# Substitutions in a minibinder against a Streptomyces SUKH-3 domain protein

The target is a SUKH-3 domain containing protein from Streptomyces, possibly represented here by a single domain. The site consists largely of loops rich in acidic residues, interspersed with arginines and hydrophobic side chains.

Target sequence: MTTQETHRWSENTERALRAAGWFPGRQVETAHWEAALEERGGFEIHRAARVFLQEFGGLQVERAPAMSALGRTPFVLDPLAAEWEEEIFDVLGEQAGVPLYPVGATDRGGIYLGLSPKGAMYSGLDYVQLVAETPDAALERLVEVERRNS

Starting 70-residue minibinder: MYRVGVRVYRRNPETGELRLQYSFKIEAPSVEMGTVYRYSAAYLEDVGRAHRLDDPANTVLRIPKQEPLP

All structures and changes in binding described here are predictions rather than measurements. Each trial alters the parent sequence, meaning the best design so far, and is compared with it.

## Trial 1: p.Leu20Phe

Binder Leu20, on strand 2, rests against target Ile88 and Leu125. The aromatic substitution p.Leu20Phe is predicted to weaken binding greatly and is discarded. No reliable bound arrangement emerges, suggesting that the ring fits this hydrophobic patch poorly.

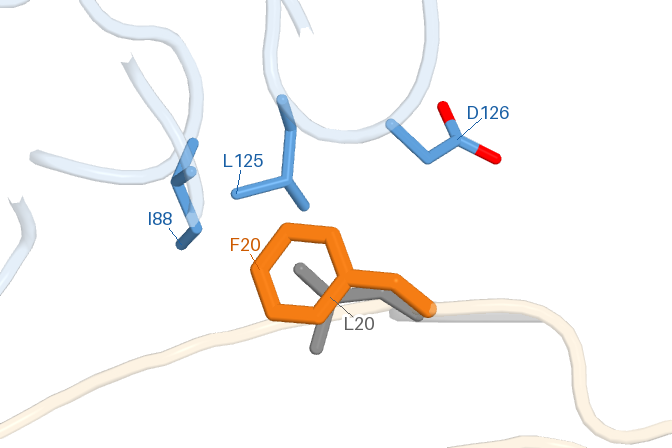
The p.Leu20Phe variant overlaid on the parent pose, with the old side chain gray, the new one orange, and target Ile88, Leu125 and Asp126 blue. Here and below, any dashes link polar atoms that lie close in one sampled model; a bond that most other predictions lack is treated as absent in the text.

## Trial 2: p.Gln66Val

Binder Gln66, on strand 4, grazes target Trp84. The p.Gln66Val variant is expected to bind less tightly than the parent sequence, so glutamine stays. Valine makes the same marginal contact, which leaves the decline unexplained.

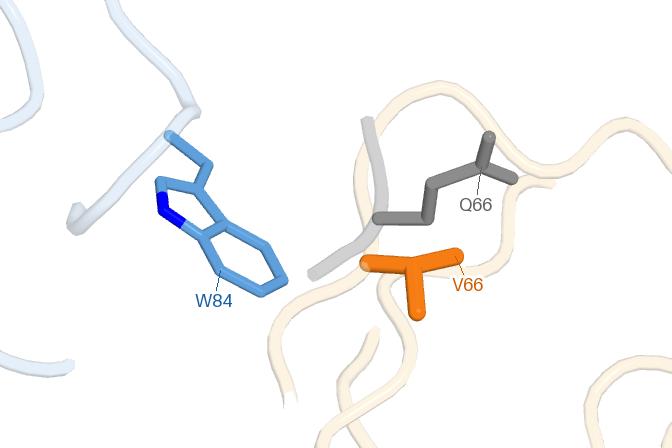
Binder p.Gln66Val beside target Trp84.

## Trial 3: p.Lys65Tyr

Binder Lys65, in a loop, lies against target Trp84 and forms a salt bridge with Glu86. Following p.Lys65Tyr, the binder is predicted to bind less tightly, and the substitution is dropped. Tyrosine keeps the Trp84 contact without the salt bridge, and the binder shifts, its Arg7 trading target Glu85 for Glu86. Accommodating the ring may force this rearrangement.

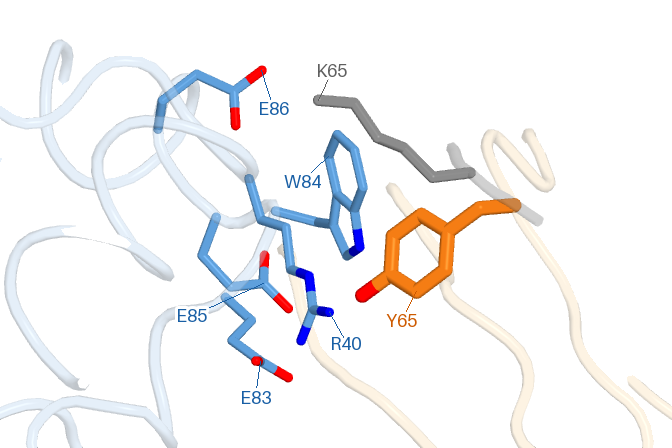
Binder p.Lys65Tyr with target Trp84, Glu85 and Glu86.

## Trial 4: p.Arg49Gly

Binder Arg49, in helix 2, contacts target Asp107 and hydrogen-bonds to its backbone. The helix substitution p.Arg49Gly weakens predicted binding and is not kept. Glycine has no stable target contact, and binder Tyr22 loses its hold on target Arg108 through Gly110. Replacing a long side chain with flexible glycine may loosen the helix and its surroundings.

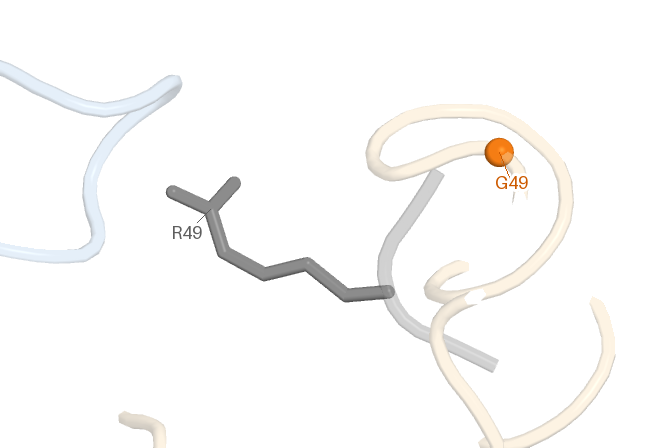
The p.Arg49Gly site, with the parent binder overlaid on the new pose and no target residue near enough to draw.

## Trial 5: p.Arg49Lys

Lysine now replaces binder Arg49, the neighbor of target Asp107. The p.Arg49Lys variant is expected to bind about as well as the parent sequence, which is retained. Lysine also lacks a stable target contact, and binder Lys25 no longer rests on target Trp84. The Asp107 contact thus seems dispensable here, while length, charge or helix stability may matter more.

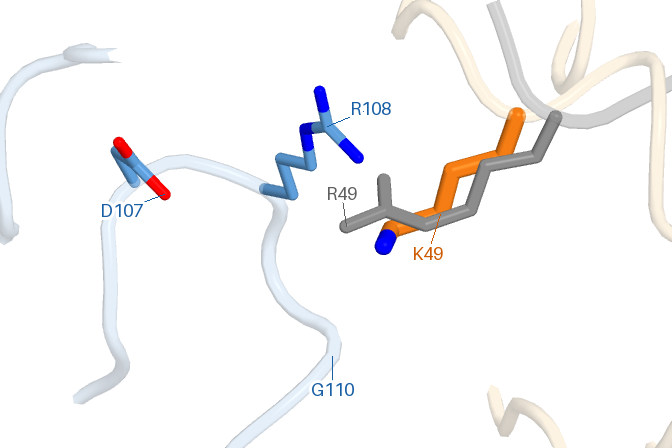
Binder p.Arg49Lys with target Asp107, Arg108 and Gly110.

## Trial 6: p.Arg19Val

Binder Arg19, on strand 2, forms a salt bridge with target Asp126. Following p.Arg19Val, modelled binding is weaker, so arginine remains. Valine scarcely reaches Asp126, and the lost charge pair probably outweighs a new backbone hydrogen bond between binder Asp46 and target Arg108.

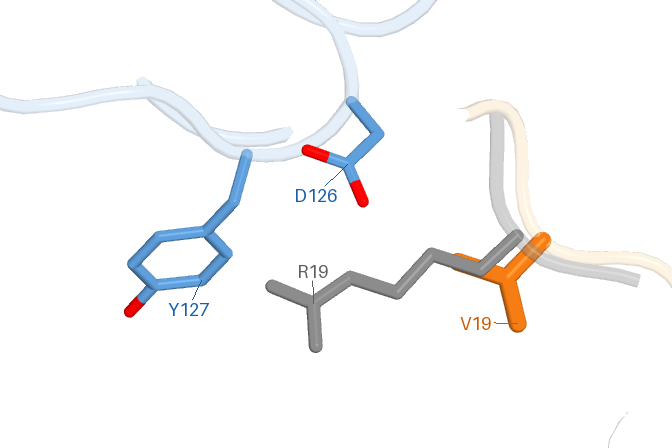
Binder p.Arg19Val with target Asp126 and Tyr127.

## Trial 7: p.Arg7Tyr

Binder Arg7, on strand 1, forms salt bridges with target Glu85 and Glu87 and leans on Ile88. The charge-removing substitution p.Arg7Tyr is predicted to weaken binding greatly and is rejected. Tyrosine hydrogen-bonds to Glu85, but a neutral hydroxyl is probably a poor replacement for a positive charge between carboxylates.

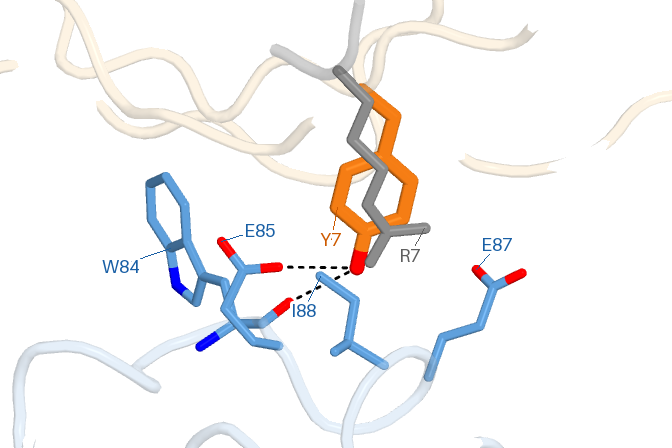
Binder p.Arg7Tyr with target Glu85, Glu87 and Ile88.

## Trial 8: p.Arg7Val

Valine takes the place of binder Arg7, the partner of target Glu85 and Glu87. The p.Arg7Val variant is expected to bind far less tightly than the parent sequence, which stands. It cannot be placed reliably on the target, consistent with a need for reach and positive charge here.

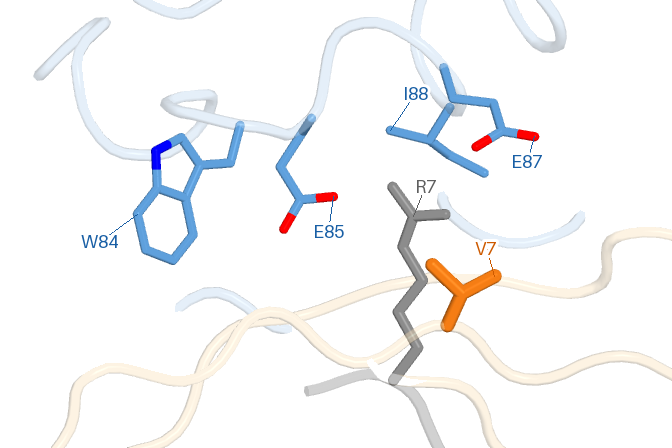
Binder p.Arg7Val with target Glu85, Glu87 and Ile88.

## Trial 9: p.Lys65Gly

Binder Lys65 still contacts target Trp84 and Glu86. Following p.Lys65Gly, the binder is predicted to bind more tightly and becomes the parent sequence. Glycine gives up the salt bridge and only brushes Trp84. Elsewhere, binder Ser23 gains a hydrogen bond and packing with target Tyr112, while other contacts lapse, including the salt bridge from binder Lys25 to target Glu85. A small, flexible loop residue may let the strands settle more favorably.

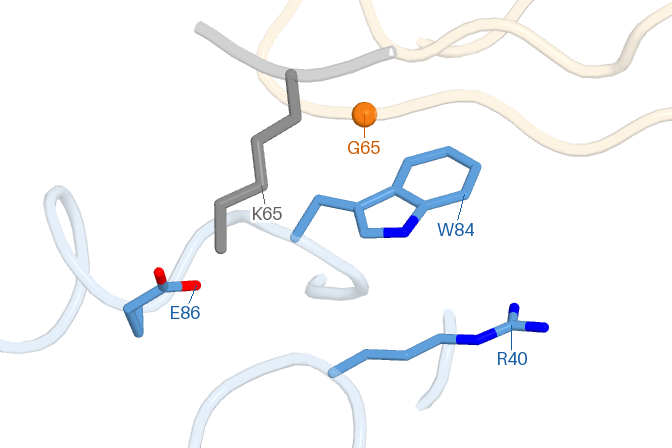
Binder p.Lys65Gly with target Arg40, Trp84 and Glu86.

## Trial 10: p.Leu20Ile

Binder Leu20 remains seated on target Ile88 and Leu125. The isomeric substitution p.Leu20Ile sharply weakens predicted binding and is discarded. The variant has no dependable pose. Since size and hydrophobicity hardly change, the position appears sensitive to where the side chain branches.

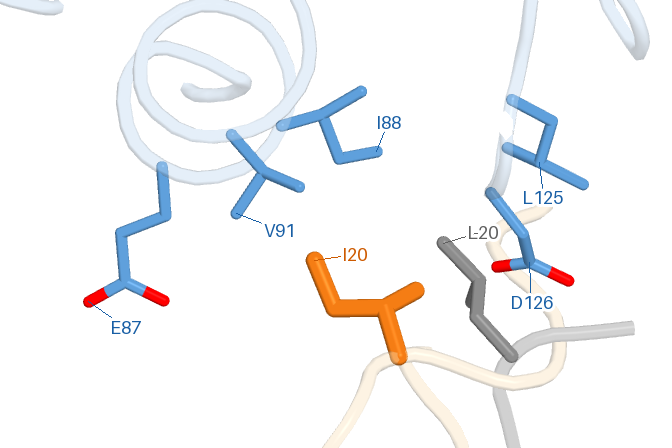
Binder p.Leu20Ile with target Ile88, Val91 and Leu125.

## Trial 11: p.Arg3Leu

Binder Arg3, on strand 1, pairs with target Glu83 but lies near the like charge of target Arg40. The p.Arg3Leu variant is expected to bind far less tightly, so arginine is kept. No convincing complex is obtained, suggesting that the salt bridge is worth more than any relief from repulsion.

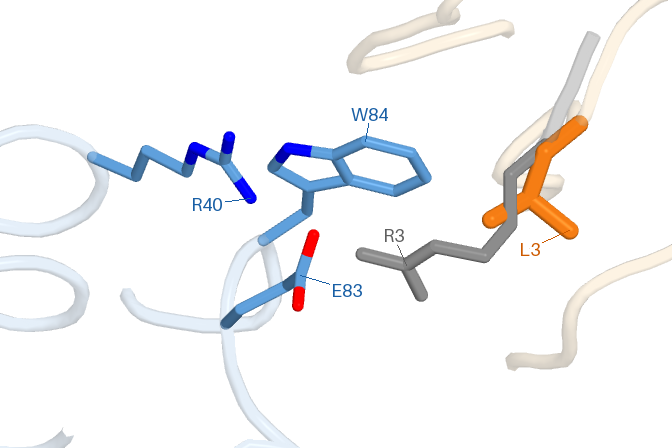
Binder p.Arg3Leu with target Arg40, Glu83 and Trp84.

## Trial 12: p.Tyr22Arg

In the current parent sequence, binder Tyr22 on strand 2 only skims target Leu125. Following p.Tyr22Arg, modelled binding is tighter, and the substitution is carried forward. Arginine forms a salt bridge with target Asp107 and hydrogen-bonds to the backbone of Asp107 and Arg108. Its guanidinium group likely suits a loop offering both a carboxylate and carbonyl oxygens.

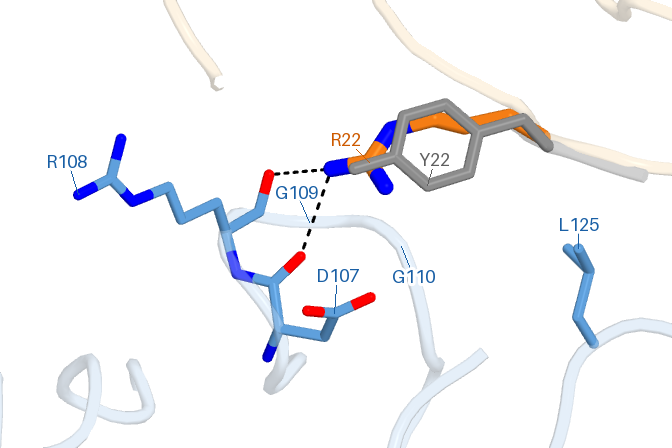
Binder p.Tyr22Arg with target Asp107, Arg108 and Leu125.

## Trial 13: p.Val4Ile

Binder Val4, on strand 1, makes glancing contact with target Trp84. The aliphatic substitution p.Val4Ile leaves predicted binding about as it is and is not adopted. Isoleucine is equally peripheral, so its extra carbon apparently adds little.

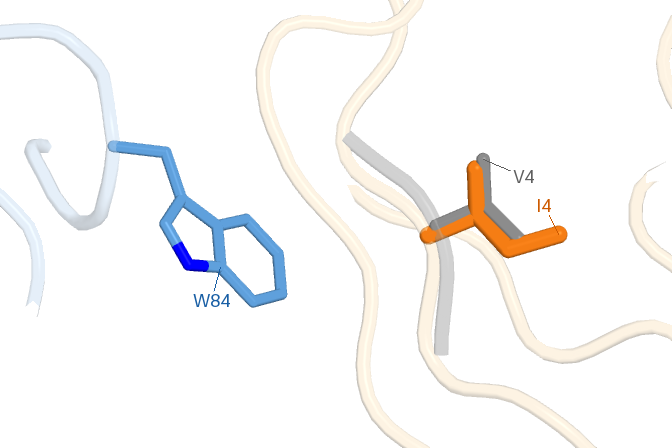
Binder p.Val4Ile beside target Trp84.

## Trial 14: p.Glu67Arg

Binder Glu67, on strand 4, forms a salt bridge with target Arg40, rests on Trp84 and sits near the like charge of Glu83. The p.Glu67Arg variant is expected to bind more tightly than the parent sequence and replaces it. Arginine pairs with Glu83 and lies against Trp84 and Arg40, despite the latter's positive charge. Binder Arg3 also gains a hydrogen bond to the target Leu80 backbone, and binder Asp46 a salt bridge with target Arg108. A cation may better suit this mostly acidic surface.

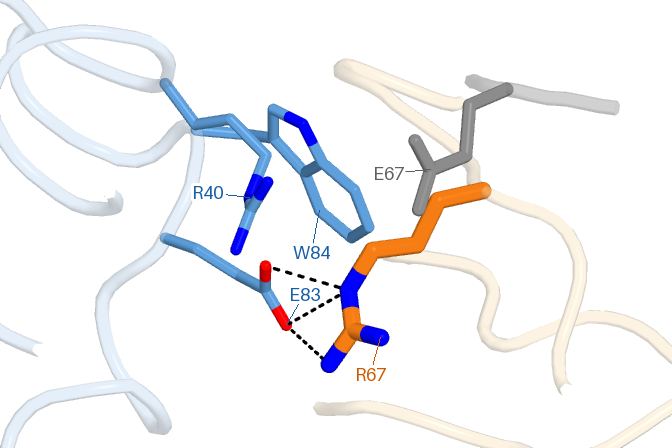
Binder p.Glu67Arg with target Arg40, Glu83 and Trp84.

## Trial 15: p.Gln66Met

Binder Gln66 still lies at the fringe of target Trp84. Following p.Gln66Met, the binder is predicted to bind about as tightly as the parent sequence, which is unchanged. Methionine has similarly slight contact. Unlike valine, it resembles glutamine in length and shape, which may explain why it is tolerated.

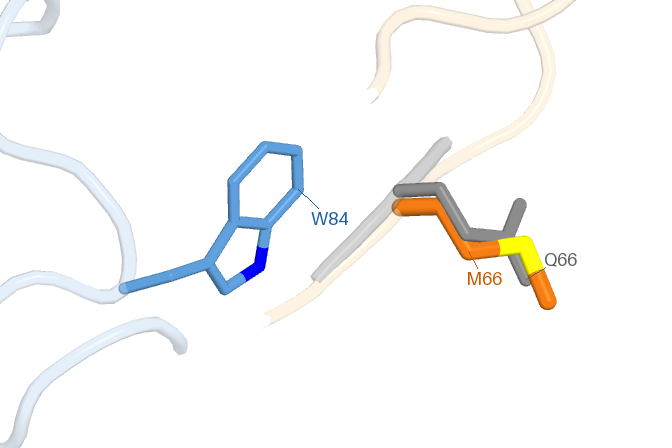
Binder p.Gln66Met beside target Trp84.

## Trial 16: p.Gly65Trp

Binder Gly65 has minimal contact with target Trp84. The loop substitution p.Gly65Trp is predicted to weaken binding greatly, so glycine stays. Tryptophan does rest against Trp84, but binder Ser23 loses target Tyr112, and binder Arg3 loses its bond to target Leu80. As with tyrosine, bulk here seems to disturb the wider interface.

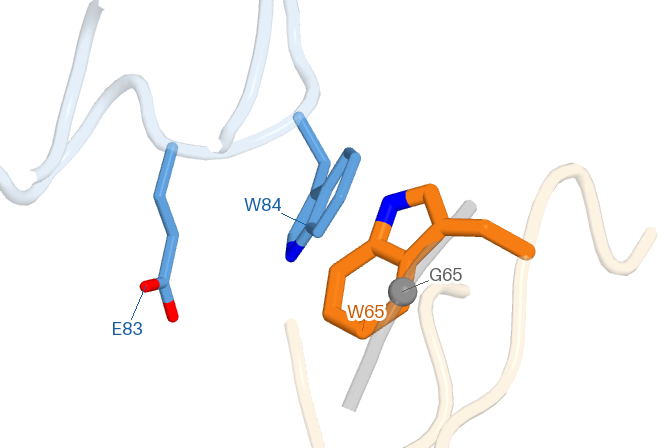
Binder p.Gly65Trp with target Glu83 and Trp84.

## The resulting design

The best design combines p.Tyr22Arg, p.Lys65Gly and p.Glu67Arg. Its interface is modelled with confidence, and it is predicted to bind far better than the starting design.

Final sequence: MYRVGVRVYRRNPETGELRLQRSFKIEAPSVEMGTVYRYSAAYLEDVGRAHRLDDPANTVLRIPGQRPLP

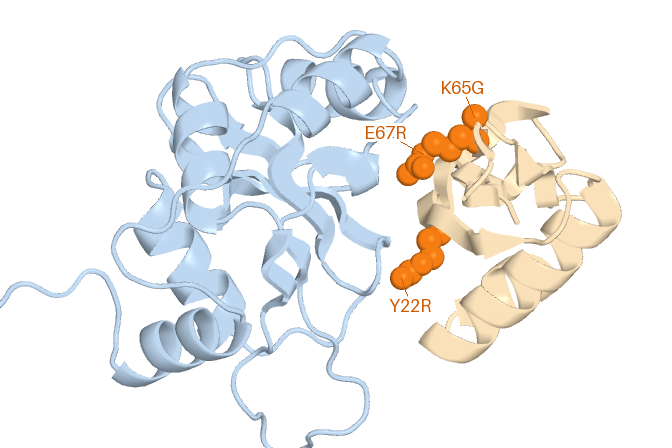
The final complex, with the target pale blue, the binder pale orange and side chains that differ from the start as orange spheres.

## What this target wants from a binder

The predictions favor long, positively charged side chains facing the target's acidic residues: binder Arg3 and Arg67 at target Glu83, binder Arg7 at Glu85 and Glu87, and binder Arg22 at Asp107. They also favor leucine at binder position 20, against target Ile88 and Leu125, and glycine at binder position 65. Binder Ser23, Lys25 and Asp46 contribute modelled contacts but are untested.

Arginine is preferred to valine at binder position 19, although its salt bridge is not among the final contacts. Binder position 49 accepts arginine or lysine, position 4 valine or isoleucine, and position 66 glutamine or methionine.

Within the binder, the predictions weigh most heavily against the neutral replacements tried for Arg3 and Arg7, phenylalanine or isoleucine at 20, and tryptophan at 65. They also disfavor tyrosine at 65, glycine at 49 and valine at 66.